User: The target is the large secreted protein from Mycobacteriaceae.

Target sequence: MRTLLALTAAVLAVSTAPAASAETAVLPERPGGAGVVFTDNPAIVDPLPMRAESFSRVADDRAVAVHFTTGTPQCYGVHATVAETPETVTVDLRSGTLPEAVGQACILIAVAGTVDVPLQNPLGARQVLTAF

Starting nanobody, numbered sequentially along the chain: QVQLVESGGGLVQAGGSLRLSCTASGRTSSIKAMAWFRQAPGKERDRVSAIDLSSGTTWYHDSVKGRFTISRDNAKNTVYLQMNSLKPEDTAVYYCAASRTSSLSRPLGGFYWGQGTQVTVSS

Reply: All structures and outcomes here are model predictions, untested by experiment.

User: How would swapping the binder's Leu108 to Ala and Phe111 to Ala, both in CDR3, change the interaction?

Reply: It is predicted to strengthen it, making this mutant the baseline. Leu108 only grazes the target's Leu48 and Ser95, whereas Ala108 rests against Thr70. Position 111 has no lasting contact either way, and the binder's Arg27 stops packing against target Glu23. Shedding underused bulk may help the loop settle, though neither swap can be credited alone.

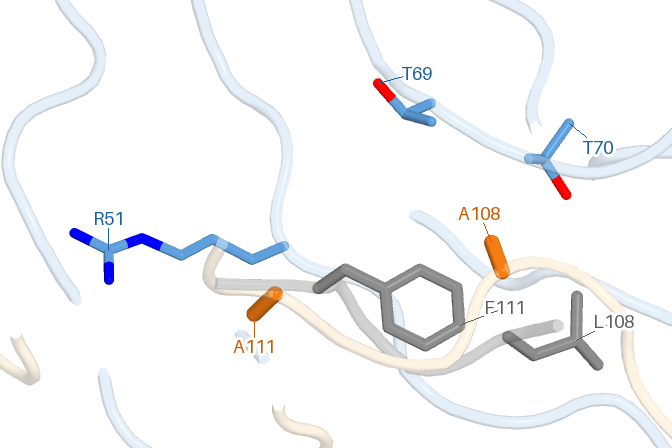
Leu108 to Ala and Phe111 to Ala near target Arg51, Thr69 and Thr70, with old side chains gray, new ones orange and target residues blue. In every panel, a dashed line is a polar contact in that particular model; the description keeps to bonds found in a majority of the models.

User: Are Arg106 to Tyr and Ala108 to Ser, also in CDR3, bad news for binding?

Reply: Yes, very bad in the prediction, which finds no reliable placement for the mutant. Arg106 hydrogen-bonds to the target backbone at Asp46 and Ser95 and lies against Leu48. A rigid ring may fit poorly there, or serine may disturb the Thr70 contact.

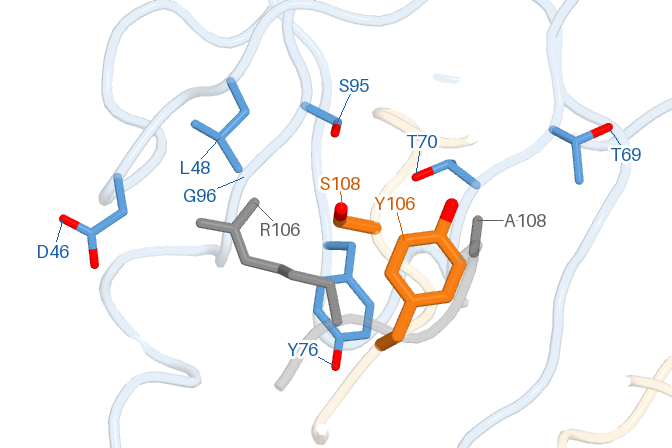
Arg106 to Tyr and Ala108 to Ser, with target Asp46, Leu48, Thr70 and Ser95.

User: Can Ser105 to Arg in CDR3 be regarded as beneficial?

Reply: No, it is predicted to be highly detrimental. Ser105 just brushes the target's Tyr76 and Leu108, and with arginine no convincing complex forms. A long, charged side chain may be hard to accommodate near those greasy groups.

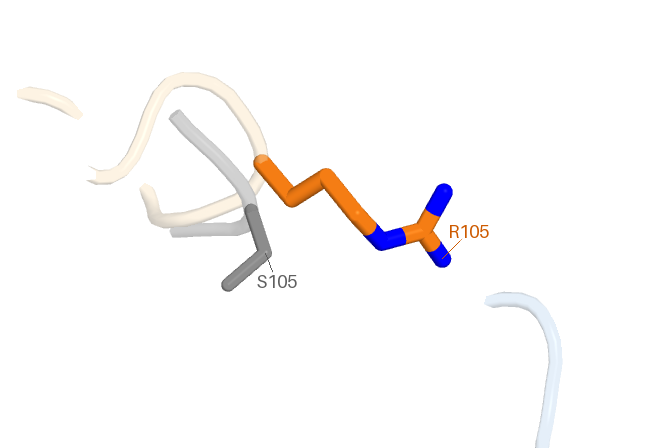
Ser105 to Arg, with no target residue close enough to draw.

User: Say we put Arg100 to His and Thr101 to Leu into CDR3. Gain, loss or no real change?

Reply: A large predicted loss. Arg100 lies against the target's Phe132 and hydrogen-bonds to its backbone, while Thr101 meets Leu48. The mutant's placement is uncertain, and either swap could be responsible.

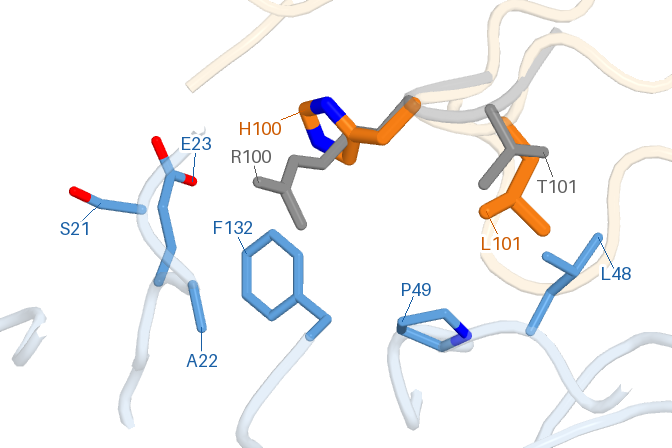
Arg100 to His and Thr101 to Leu, overlaid on the baseline pose with target Leu48, Pro49 and Phe132.

User: Are Arg100 to Leu and Pro107 to Tyr, in the same loop, bad news?

Reply: No, predicted binding rises, and this becomes the baseline. Leu100 leaves target Phe132 for Pro49, a suitably nonpolar partner. Tyr107 only skims target Leu108, where proline sat against Gly71, Tyr76 and Leu108. The binder's Ala111 gains a backbone hydrogen bond with Arg51, and Arg106 trades its earlier bonds for a salt bridge to Asp46. The benefit may come from the loop's overall rearrangement.

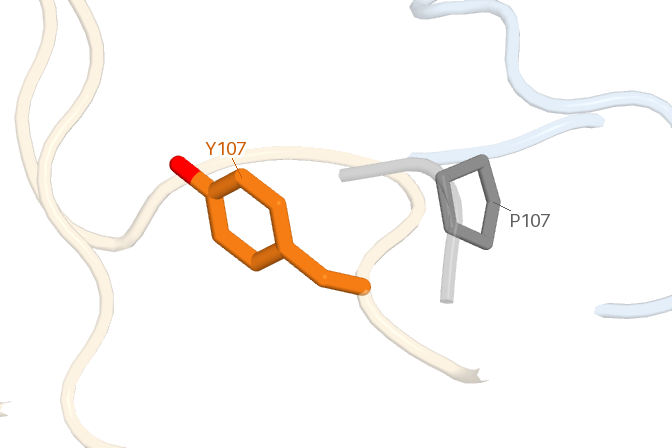
Pro107 to Tyr, with no target residue close enough to draw.

User: True or false: Gly110 to Leu in CDR3 binds less tightly than the baseline.

Reply: True, far less tightly by prediction. Glycine lightly touches the target's Met50 and Thr69, and leucine retains only the faint Met50 contact. That small difference doesn't explain the drop.

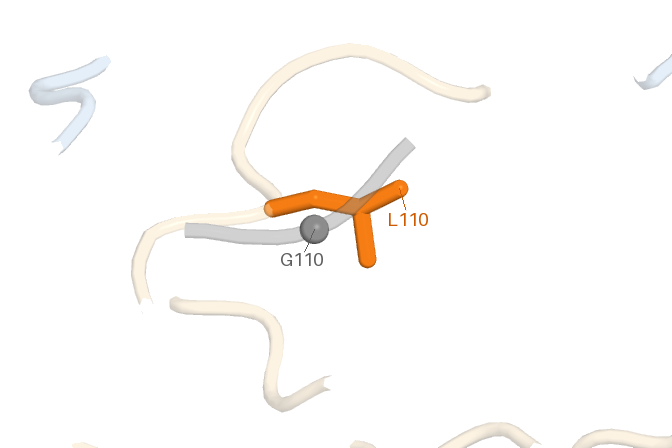
Gly110 to Leu, with no target residue close enough to draw.

User: How would Gly110 to Ser change the interaction?

Reply: It is expected to weaken it greatly, leaving no trustworthy pose. Since even a small side chain fares badly near target Met50 and Thr69, this version of the loop may depend on glycine's backbone freedom.

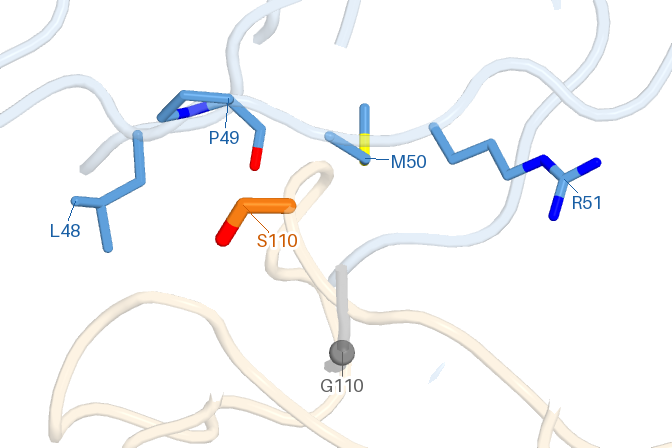
Gly110 to Ser, overlaid on the baseline pose with target Leu48, Pro49, Met50 and Arg51.

User: Is Arg27 to Tyr in CDR1, together with Tyr107 to Leu, bad news?

Reply: Yes, modelled binding weakens. Neutral tyrosine cannot keep Arg27's salt bridge to the target's Glu23, and neither new residue holds a lasting contact. The binder's Arg106 also loses its bridge to Asp46. The swaps' separate effects are unknown.

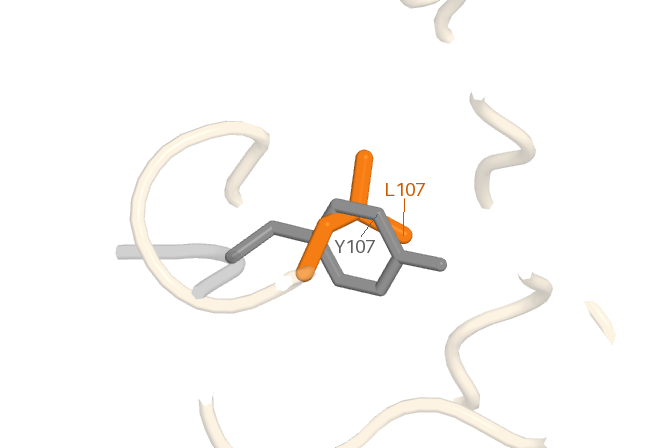
Tyr107 to Leu, with no target residue close enough to draw.

User: Can Arg106 to Gln with Ala111 to Glu be considered beneficial?

Reply: No, the pair is predicted to be severely detrimental, with no dependable pose. Glutamine lacks the charge to pair with target Asp46. Ala111 bonds to target Arg51 through its backbone, so an acidic side chain need not help and might disrupt that arrangement.

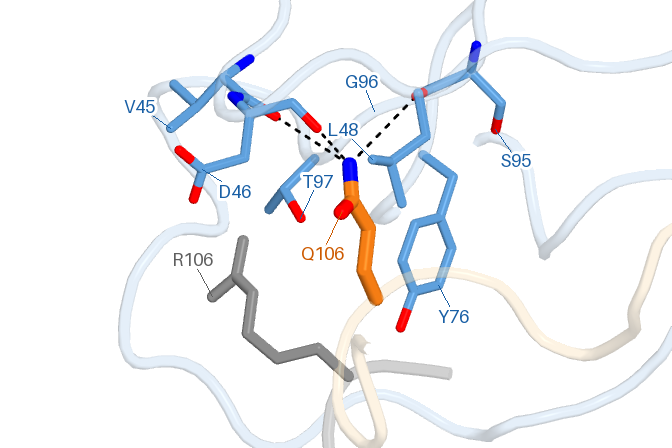
Arg106 to Gln, with target Asp46, Leu48, Tyr76 and Ser95.

User: Say we make Thr101 to Ser and Arg106 to Ser. Gain, loss or no real change?

Reply: A predicted gain, giving a new baseline. Position 101 loosens its contact with the target's Leu48, and Ser106 gives up the Asp46 salt bridge for a light touch on Tyr76 and Leu108. The contacts don't explain the gain, but that bridge appears dispensable.

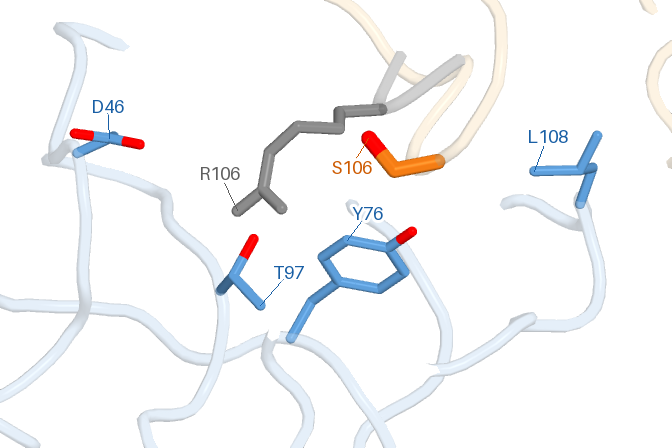
Arg106 to Ser, with target Asp46, Tyr76, Thr97 and Leu108.

User: Does binding suffer with Leu100 to Asp and Ser106 to Gly?

Reply: Yes, heavily in the model, which cannot place the mutant with confidence. Leu100 now sits against the target's Pro49 and Phe132, a nonpolar patch probably unsuited to a short acid. Glycine at 106 may also slacken the loop.

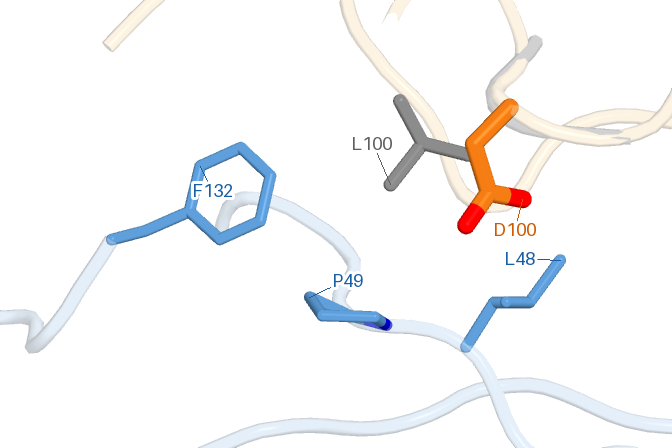
Leu100 to Asp, overlaid on the baseline pose with target Leu48, Pro49 and Phe132.

User: True or false: Ser106 to Phe binds less tightly than the baseline.

Reply: True, predicted binding falls steeply. Serine's slight contact with target Tyr76 and Leu108 gives way to no credible pose. Those neighbors are hydrophobic, but a ring may not fit, consistent with the earlier Tyr106 mutant.

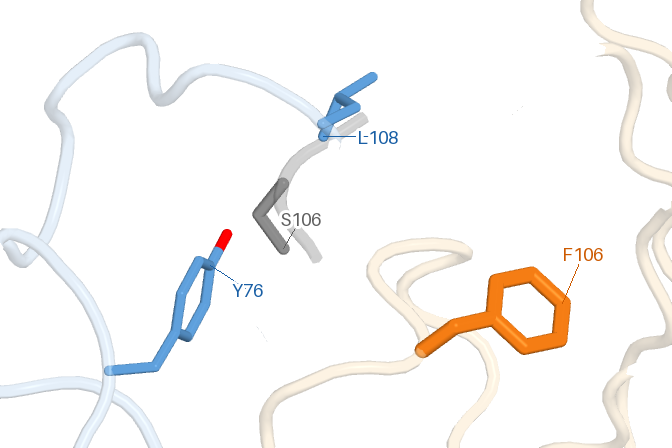
Ser106 to Phe, overlaid on the baseline pose with target Tyr76 and Leu108.

User: How would Ser106 to Asp with Tyr107 to Phe change the interaction?

Reply: It is predicted to weaken it sharply. Asp106 merely grazes the target's Tyr76 and Thr97. In this baseline Tyr107 nestles against Thr70, Gly71 and Tyr76, bonding to the last through its backbone, and Phe107 keeps none of that. The binder's Ala111 also leaves Phe132. Either the added charge or the missing hydroxyl could unseat the loop.

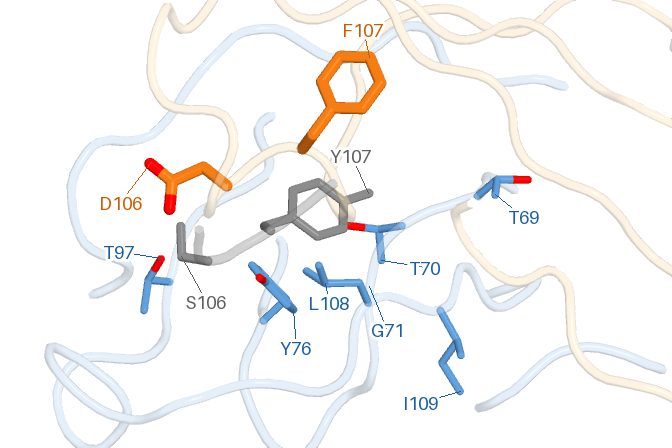
Ser106 to Asp and Tyr107 to Phe, with target Thr70, Gly71, Tyr76 and Thr97.

User: Is Ser106 to Asn with Gly110 to Leu bad news?

Reply: No, it is good news for predicted binding, and the pair joins the baseline. Asn106 brushes the target's Leu48, Tyr76 and Thr97, while Leu110 touches Met50 and Thr69 as lightly as glycine. Elsewhere, the binder's Gln1 gains contacts with Glu23 and Ala25, and Ser105 bonds to Tyr76, although Arg47 and Tyr107 lose some packing. Leu110 alone fared badly earlier, so its effect seems to depend on the surrounding loop.

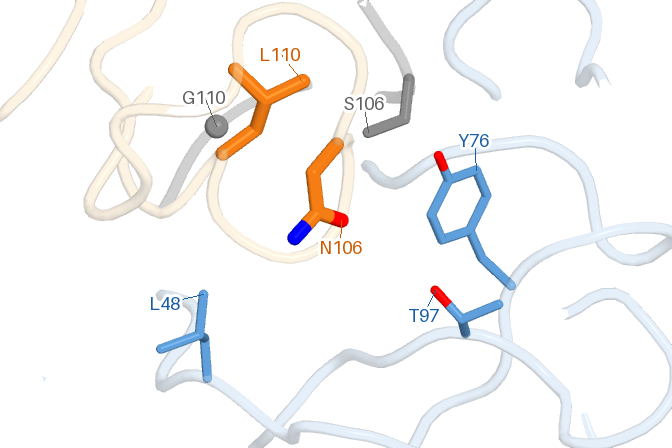
Ser106 to Asn and Gly110 to Leu, with target Leu48, Tyr76 and Thr97.

User: Can Leu100 to Ala with Asn106 to His be regarded as beneficial?

Reply: No, it is strongly detrimental in the prediction, and the binder shifts. Ala100 meets target Leu48 instead of Pro49, while His106 reaches Cys106 and the Gln104 backbone on the target. The binder's Gln1 loses its hold on Glu23 and Ala25. The new contacts seem to reflect displacement rather than a better fit.

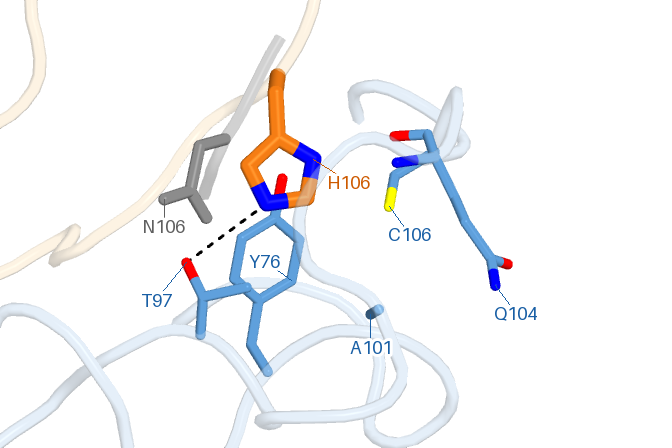
Asn106 to His, with target Tyr76, Thr97, Gln104 and Cys106.

User: Say we make Arg27 to Asn, plus Trp59 to Phe in CDR2. Gain, loss or no real change?

Reply: No real change is predicted, so the baseline stays. Asn27 replaces the salt bridge to target Glu23 with a hydrogen bond, and Phe59 covers target Leu108 as tryptophan does. Each seems to preserve the essential chemistry.

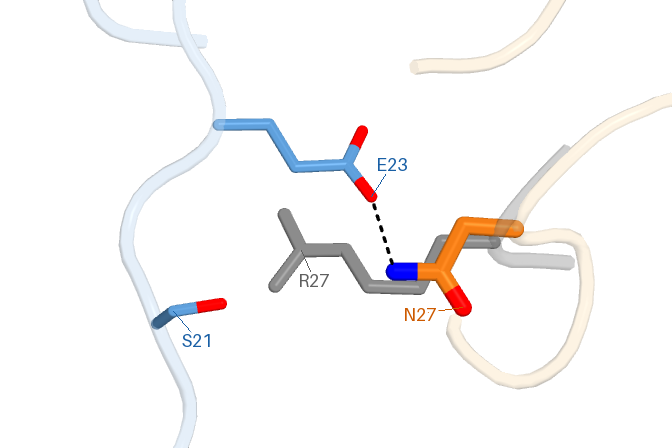
Arg27 to Asn, with target Ser21 and Glu23.

User: Is Tyr107 to Leu on its own bad news?

Reply: No, predicted binding improves, and the swap is kept. Leucine drops the contact with target Gly71 and the bond to Leu108's backbone, but retains the backbone bond to Tyr76 and packing against Tyr76, Leu108 and Ile109. The binder's framework Arg47 gains packing on Leu108 and Trp113 bonds to Thr69's backbone, while Ser105 and Ala108 lose contacts. Leucine may let the framework sit more snugly. Its earlier setback came alongside Tyr27 and in a different loop sequence.

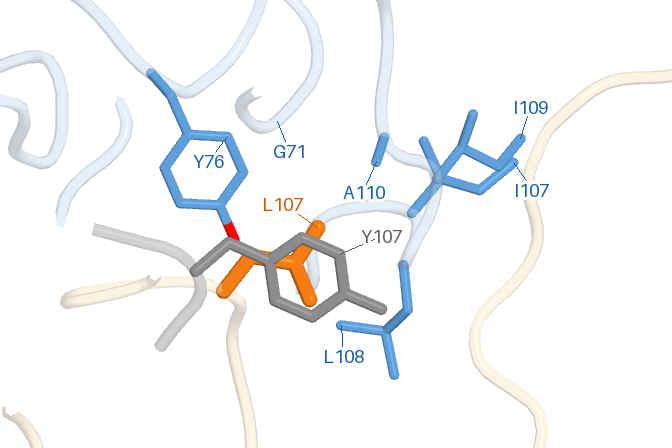
Tyr107 to Leu, with target Gly71, Tyr76, Leu108 and Ile109.

User: Which design is best overall?

Reply: This one, with a confidently modelled interface and far better predicted binding than the start: QVQLVESGGGLVQAGGSLRLSCTASGRTSSIKAMAWFRQAPGKERDRVSAIDLSSGTTWYHDSVKGRFTISRDNAKNTVYLQMNSLKPEDTAVYYCAASLSSSLSNLAGLAYWGQGTQVTVSS

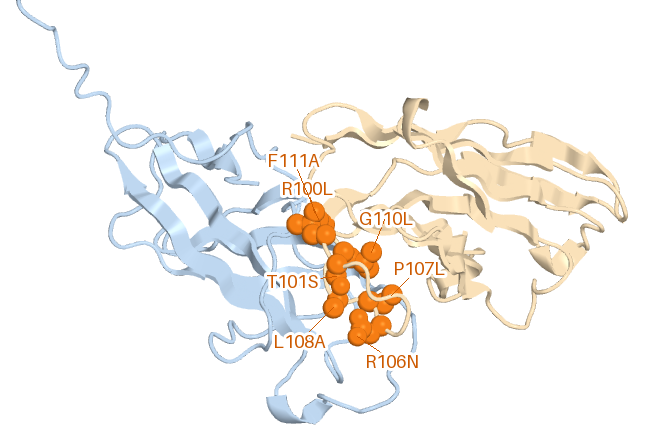
The final complex, with the target pale blue, the binder pale orange and changed side chains as orange spheres.

User: What does this target want from a binder?

Reply: The predictions favor gripping the target's Leu108 to Ala110 stretch with the binder's Phe37, Glu44, Arg45, Arg47 and Trp113, through packing and backbone hydrogen bonds, plus an aromatic at 59. These framework residues are never swapped, so their role is inferred from contacts. Gln1 and a hydrogen-bond donor at 27 hold target Glu23.

In CDR3 they favor leucine at 100 against target Pro49 and Phe132, and leucine at 107 against Tyr76, Leu108 and Ile109. The binder's Ala111 backbone and Tyr112 ring engage Arg51. Small side chains suit binder positions 101, 105 and 108, and a compact, neutral polar one suits 106.

They argue against arginine at 105, rings at 106 and, more tentatively because of accompanying swaps, acids at 100, 106 or 111. Leucine at 107 or 110 is favored only in some sequence contexts, so the loop is best judged as a whole.